# Side-chain swaps in an antibody Fv against a STAS domain protein

The binder covered a largely helical surface of a STAS domain-containing protein from Oceanospirillaceae. One helix presented arginines, cysteines and a leucine before running into an acidic loop, and the end of a neighbouring helix added a tyrosine and several polar side chains. All structures and outcomes described here were computed, and none was measured experimentally.

Target sequence: MSVPTLTADGSNRALLRGDLTLATVTPLARRGCCLISAAEDSWTVDMSGVEQVSSAAVALLLNWYRYCQQRELTLSIVAMPERLRPILAISDLQPLFEPLLTPSQ

Starting Fv: VH: EVQLVESGGGLVQPGGSLRLSCATSGFTFSIPRMSWVRQAPGKGLVWIGEVSSRRGRVNYTPSLKDQFTISRDNAKNTLYLQMNSLRAEDTAVYYCTRRYFSLDPFGLRGFDYWGQGTLVTVSS VL: DIQMTQSPSSLSASVGDRVTITCRASQDILGFVNWYQQKPGKAPKLLIYYDDYLQSGVPSRFSGSGSGTDFTFTISSLQPEDIATYYCQQSYGLRLTFGQGTKLEIK

Binder residues carry the prefix VH or VL, and unprefixed residues belong to the target. Numbering runs sequentially along each chain and follows no antibody scheme. Each mutant was made from the running best, initially the starting Fv, and compared with it.

## VH R33→L and VL Y92→L

This variant's predicted binding fell far below that of the running best. VH R33, in CDR-H1, had hydrogen-bonded to the backbone of A38. VL Y92, in CDR-L3, had packed against Y67 and Q70, hydrogen-bonded to Q70 and formed backbone hydrogen bonds with Y67 and R71. The mutant could not be placed reliably on the target. Leucine offers no side-chain hydrogen bonds, but either swap could have caused the loss.

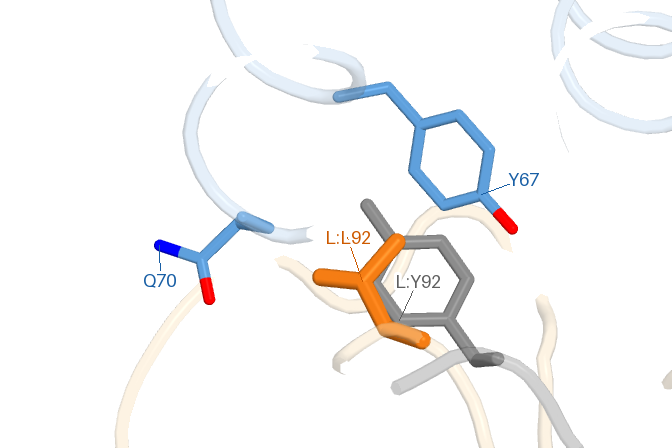
VL Y92→L beside Y67 and Q70, with the old side chain gray, the new one orange and target residues blue. The close-ups each come from a single predicted structure, whose polar contacts are dashed; some don't hold up in repeat predictions, and the text doesn't count them.

## VL F32→D

With VL F32→D, recognition of the target was expected to deteriorate sharply. The CDR-L1 phenylalanine had rested on R30, C33 and C34, and the aspartate left no dependable model of the complex. A small charged group was probably a poor cover for the cysteines, even with an arginine nearby.

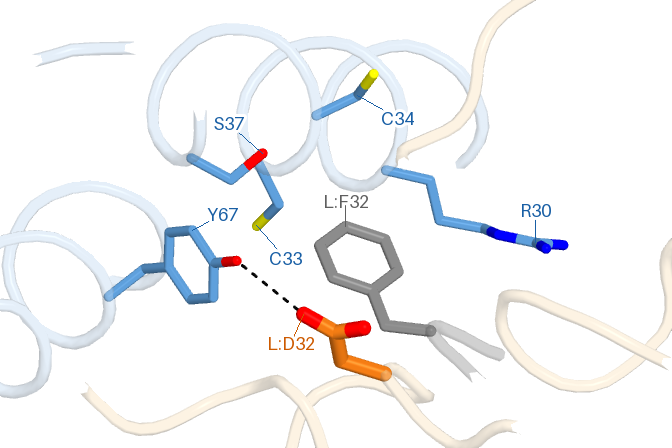
VL F32→D with R30, C33, C34, S37 and Y67.

## VL Y50→D

The binder bearing VL Y50→D was predicted to perform like the running best. Tyrosine and aspartate alike only grazed R30 from CDR-L2, so the added charge apparently found no useful pairing. VH L108 lost its packing on A38 at no evident cost, and the starting design was retained.

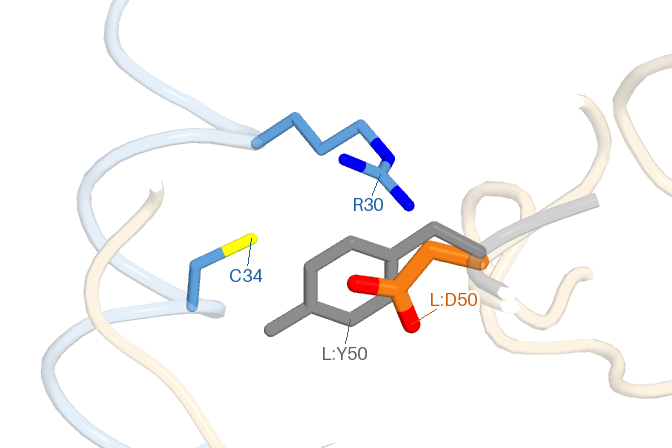
VL Y50→D near R30 and C34.

## VH S52→T and VH G107→R

This variant's modelled binding surpassed that of the running best, and both swaps were carried forward. In CDR-H2, VH T52 hydrogen-bonded to E40 as well as packing against it, plausibly because branching held its hydroxyl in place. In CDR-H3, VH G107 had brushed C34 and S37, whereas the arginine made no lasting contact.

Elsewhere, VH R54 gained a hydrogen bond to S11, VL Y50 packed on R30, VH F106 shifted from R31 to C34, and VH L108 left A38. This comparison could not divide the credit between the swaps.

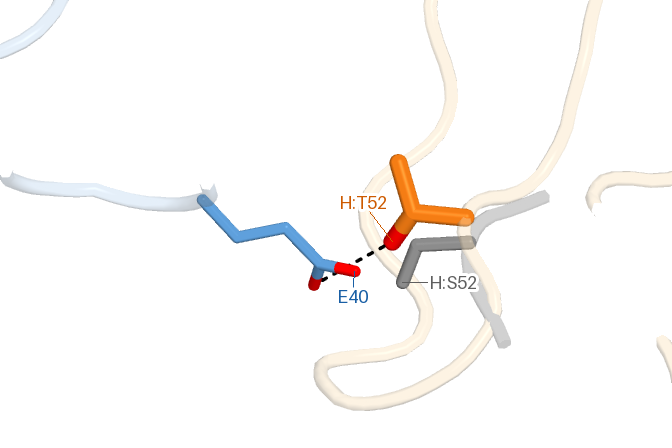
VH S52→T beside E40.

## VL F32→T

Recognition was expected to become much weaker with VL F32→T. The ring had lain on C33 and C34, and without it no trustworthy binding arrangement emerged. Since threonine is neutral, the earlier result with aspartate probably reflected the missing ring as well as any effect of charge.

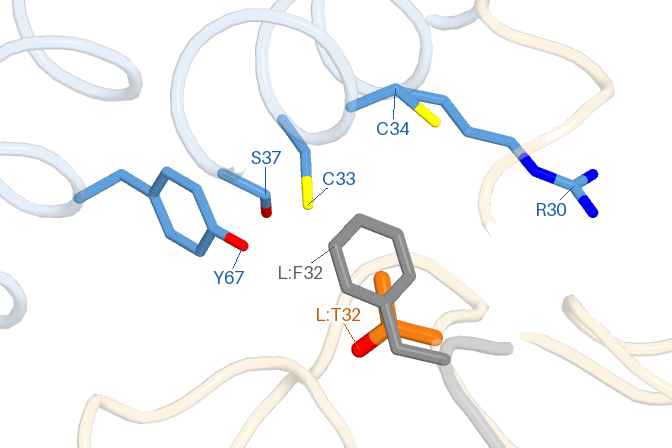
VL F32→T with R30, C33, C34, S37 and Y67.

## VH L103→S

The binder bearing VH L103→S outperformed the running best in the prediction and replaced it. Neither residue at this CDR-H3 position touched the target consistently. However, VH P105 now packed on L35, VH R55 packed on D41, and VH F106 moved from C34 back to R31. The benefit was presumably indirect, perhaps because a small polar residue let the loop settle differently.

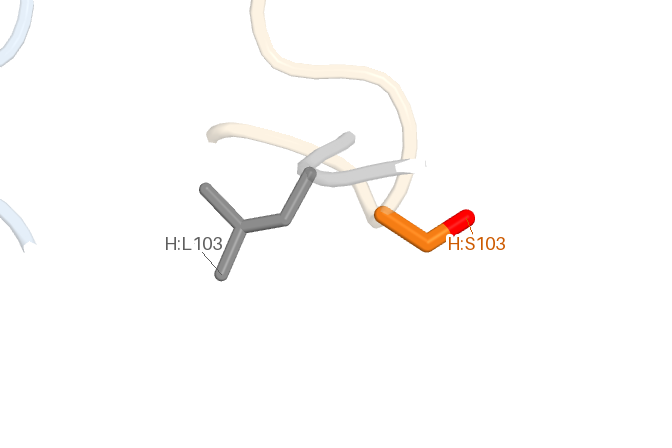
VH L103→S, with no target residue close enough to be drawn.

## VH L108→I

The VH L108→I variant's computed binding exceeded that of the running best, and the swap was kept. Both isomers packed on C34 from CDR-H3, so the contacts did not explain the gain. Branching nearer the backbone may have steadied the loop while preserving a hydrophobic partner for the cysteine.

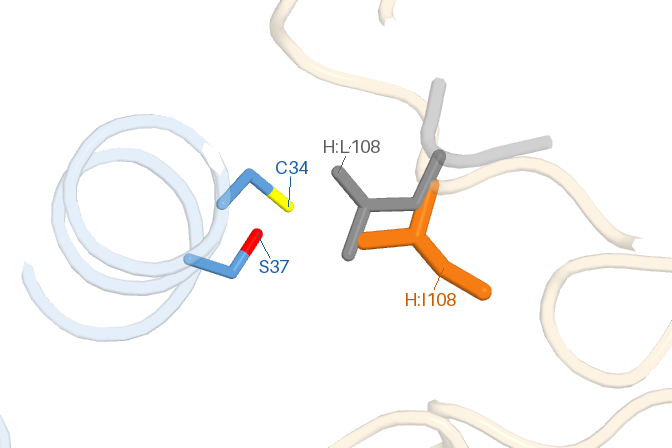
VH L108→I beside C34 and S37.

## VH R107→G

On reverting VH R107→G, recognition was predicted to deteriorate greatly. The arginine had held no persistent contact, and the glycine only skimmed C34 and S37. Although VH I108 gained packing on A38, VH R54 lost its packing on S11, VH P105 on L35 and VH F106 on L6. This isolated the arginine's value in the current background and suggested that it supported the loop's conformation, which glycine would leave more flexible.

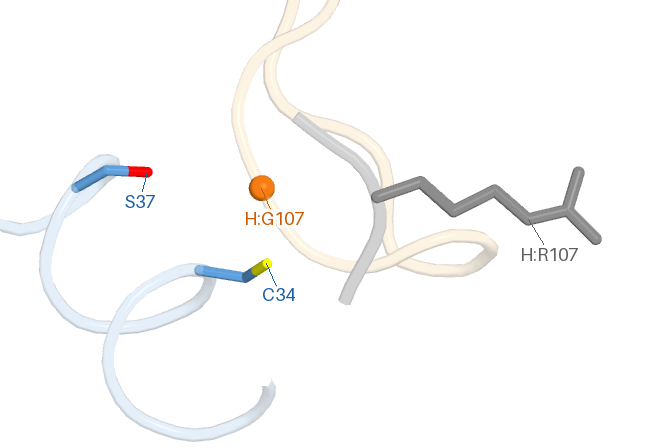
VH R107→G near C34 and S37, with the old binder laid onto the new pose.

## VL F32→I and VL S91→A

The binder bearing both swaps was predicted to underperform the running best by a wide margin, and its position on the target was uncertain. VL F32 had packed on C33 and C34, while VL S91, in CDR-L3, had lain only at the fringe of Y67 and R71. Earlier mutants made the lost ring the likelier cause, though the swaps were not separated.

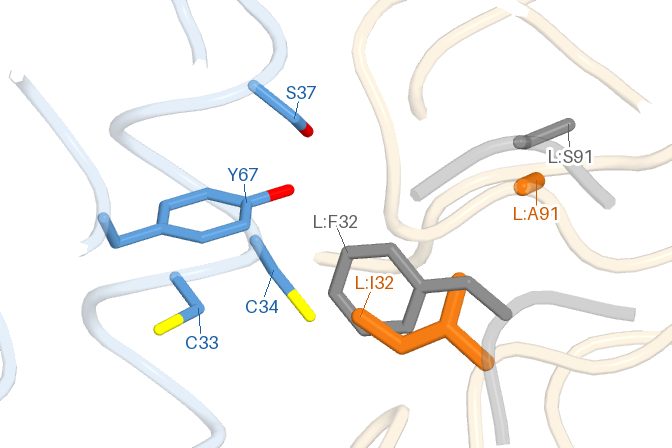
VL F32→I and VL S91→A with C33, C34, S37 and Y67.

## VH P105→E

This variant's predicted binding paralleled that of the running best, which stayed unchanged. The CDR-H3 proline had packed on L35, whereas the glutamate found no regular partner. That packing therefore seemed dispensable, and the position tolerated a charge.

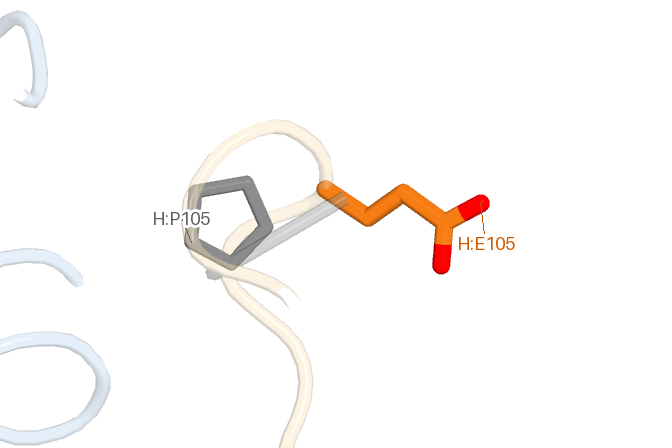
VH P105→E, with the old binder laid onto the new pose and no target residue close enough to be drawn.

## VL F32→L

With VL F32→L, recognition was expected to decline steeply. Leucine preserved hydrophobic character at the position covering C33 and C34, yet no well-defined complex resulted. Hydrophobicity alone thus appeared insufficient. A broad, flat aromatic face, which associates well with sulfur, would account for phenylalanine's advantage over every replacement tried.

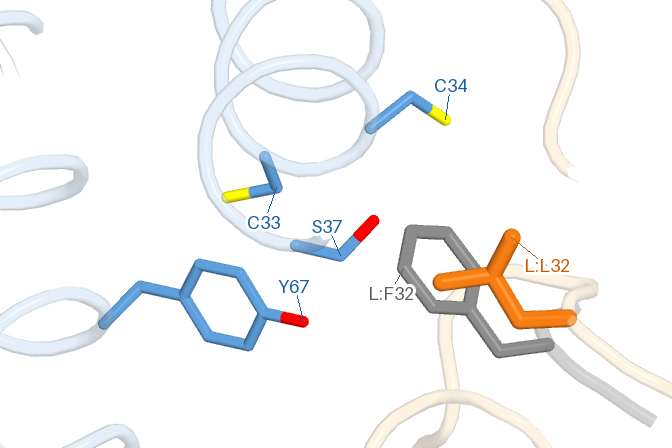
VL F32→L with C33, C34, S37 and Y67.

## VH S53→R and VL Y92→E

The binder bearing these swaps fared far worse than the running best in the prediction and could not be docked with any certainty. VH S53, in CDR-H2, had formed a backbone hydrogen bond with E40. VL Y92 had packed on Y67 and made backbone hydrogen bonds with Y67 and R71. The new charges nominally complemented E40 and R71, but the arginine's bulk or the lost ring may have outweighed any attraction.

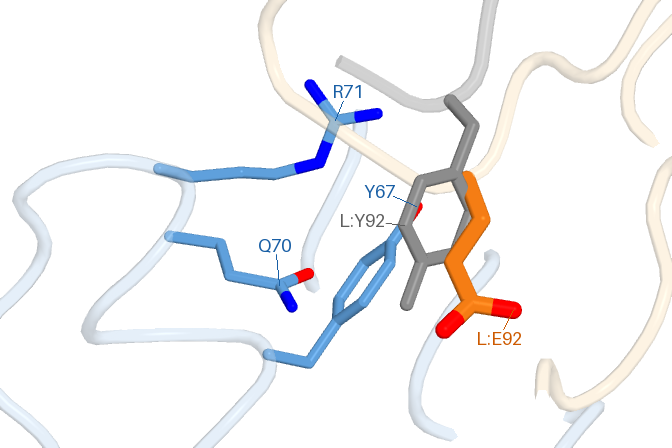
VL Y92→E beside Y67, Q70 and R71.

## VH R57→F

The VH R57→F variant's modelled binding fell well short of the running best. This CDR-H2 arginine, paired with E72 in the starting design, had by now formed a salt bridge with D41. Phenylalanine can pair with neither carboxylate, which probably explains why the mutant had no credible bound arrangement.

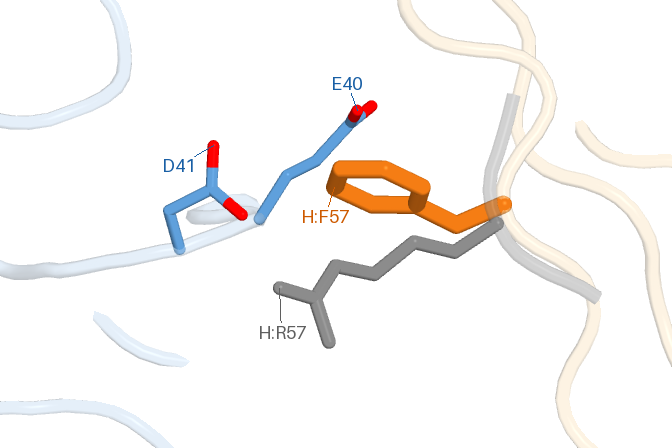
VH R57→F near E40 and D41.

## VH R33→Y and VL S91→D

With these swaps, recognition was expected to deteriorate markedly. VH Y33 preserved the hydrogen bond to the A38 backbone, packed on E40 and removed a positive charge from beside R71. VL D91 only grazed R71, which the serine had brushed along with Y67.

Elsewhere, VH F106 exchanged L6 and R31 for C34 and A38, VH P105 left L35, and VL Y50 gained a backbone hydrogen bond with R30. Displacement of CDR-H3 or a poorly paired aspartate may have contributed, but neither swap could be singled out.

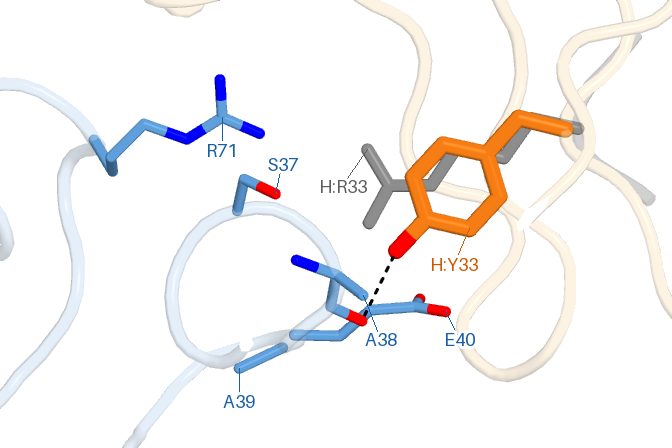
VH R33→Y with S37, A38, A39, E40 and R71.

## VL Y50→H

The binder bearing VL Y50→H was predicted to match the running best and was not adopted. The tyrosine had come to hydrogen-bond to R30 and pack on R30 and C34, and histidine kept only the hydrogen bond. VH P105 gained packing on A8, while VH R54 lost it on S11. The tyrosine's packing appeared to contribute little.

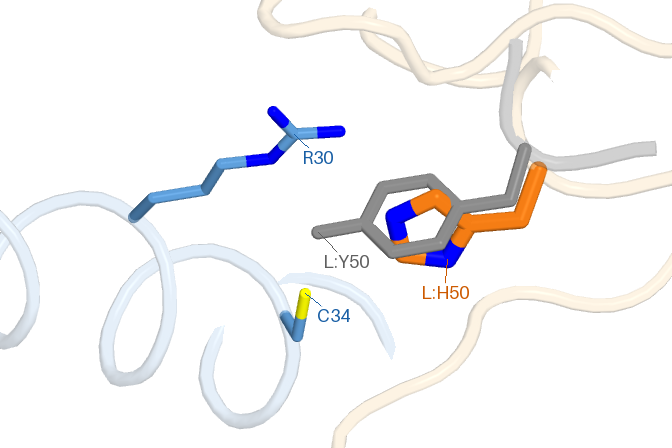
VL Y50→H beside R30 and C34.

## VH P105→E and VL Y50→M

This variant's predicted binding surpassed that of the running best, and both swaps were carried forward. VH E105 again gave up the proline's contact with L35. VL M50 relinquished R30 but packed on C34, a suitable partner for a flexible, sulfur-bearing side chain. VH F106 gained packing on C34 and VH I108 on S37, and VH R33 added a hydrogen bond to the S37 backbone. VH R55 lost its packing on D41, as did VH F106 on L6.

Because VH P105→E alone had been neutral in the same background, the gain probably came from the methionine, either by itself or together with the glutamate.

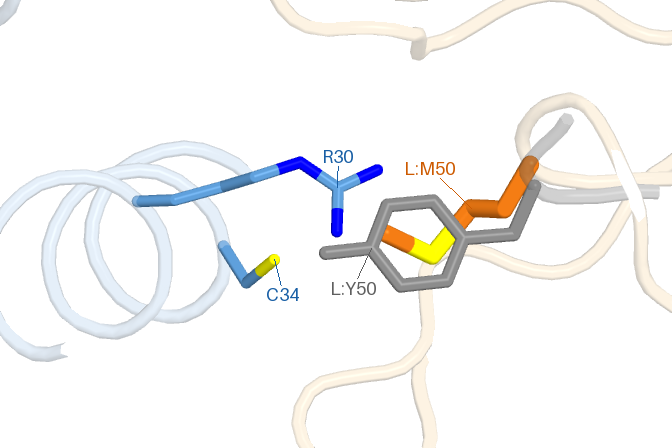
VL Y50→M beside R30 and C34.

## VH R33→S and VL F32→T

Recognition was expected to suffer heavily from these swaps. VH R33 had hydrogen-bonded to the backbone of S37, A38 and A39, and VL F32 had packed on R30, C33 and C34. Neither short replacement maintained contact. Backbone hydrogen bonds between VH S53 and E40 and between VL L30 and R30 also disappeared.

VL Q27 gained a hydrogen bond to Q70, VL M50 formed a backbone one with R30, and VH R99 no longer lay near the like charge of R71, but these changes did not compensate. VL F32→T had been very damaging alone, so the serine's share remained unknown.

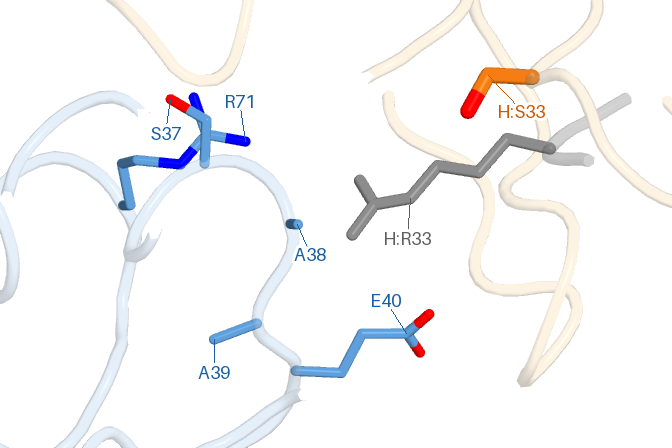
VH R33→S with S37, A38, A39, E40 and R71.

## VH D104→N and VH F106→Y

The binder bearing these CDR-H3 swaps performed like the running best in the prediction, and neither was kept. VH D104 had just reached A8, whereas the asparagine made no sustained contact. VH Y106 retained packing on R31, C34 and L35 and added a hydrogen bond to the L6 backbone. Either ring seemed adequate, and the new bond may merely have replaced one to water.

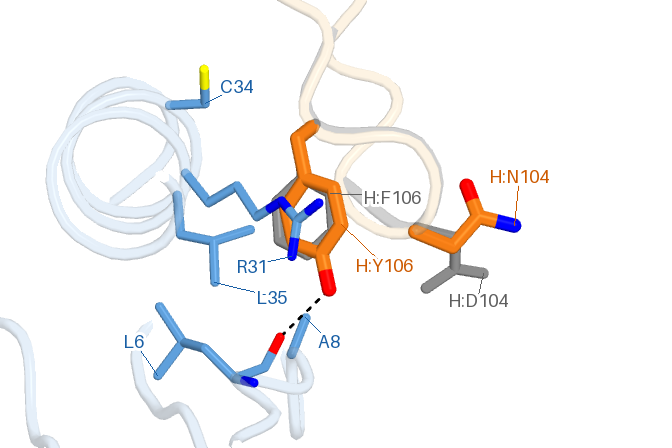
VH F106→Y and VH D104→N with L6, A8, R31, C34 and L35.

## The best design and the preferences of the target

The best design carried VH S52→T, VH L103→S, VH P105→E, VH G107→R, VH L108→I and VL Y50→M. It was predicted to bind far better than the starting Fv, and its interface was modelled with confidence.

Final Fv: VH: EVQLVESGGGLVQPGGSLRLSCATSGFTFSIPRMSWVRQAPGKGLVWIGEVTSRRGRVNYTPSLKDQFTISRDNAKNTLYLQMNSLRAEDTAVYYCTRRYFSSDEFRIRGFDYWGQGTLVTVSS VL: DIQMTQSPSSLSASVGDRVTITCRASQDILGFVNWYQQKPGKAPKLLIYMDDYLQSGVPSRFSGSGSGTDFTFTISSLQPEDIATYYCQQSYGLRLTFGQGTKLEIK

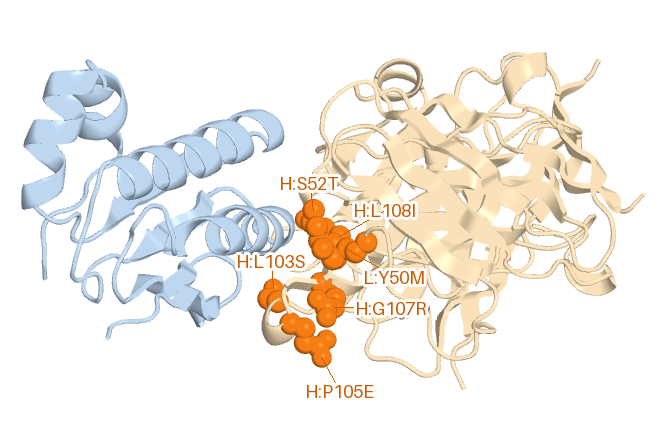
The whole final complex, with the target pale blue, the binder pale orange and side chains that differ from the start as orange spheres.

The predictions favored hydrophobic cover for the helix bearing C33 and C34: phenylalanine at VL 32, an aromatic ring at VH 106, isoleucine at VH 108 and probably methionine at the more tolerant VL 50. At the acidic loop they favored hydrogen-bond donors and positive charge, with VH T52 and VH R54 engaging E40, and VH R55 and VH R57 pairing with D41. Away from direct contact, they favored serine at VH 103 and arginine at VH 107.

They also supported retaining VH R33 against the backbone from S37 to A39, despite its proximity to R71, and VL Y92 against Y67 and Q70, although neither was changed alone. The swaps most clearly to be avoided were a non-aromatic residue at VL 32, loss of the charge at VH 57 and glycine at VH 107.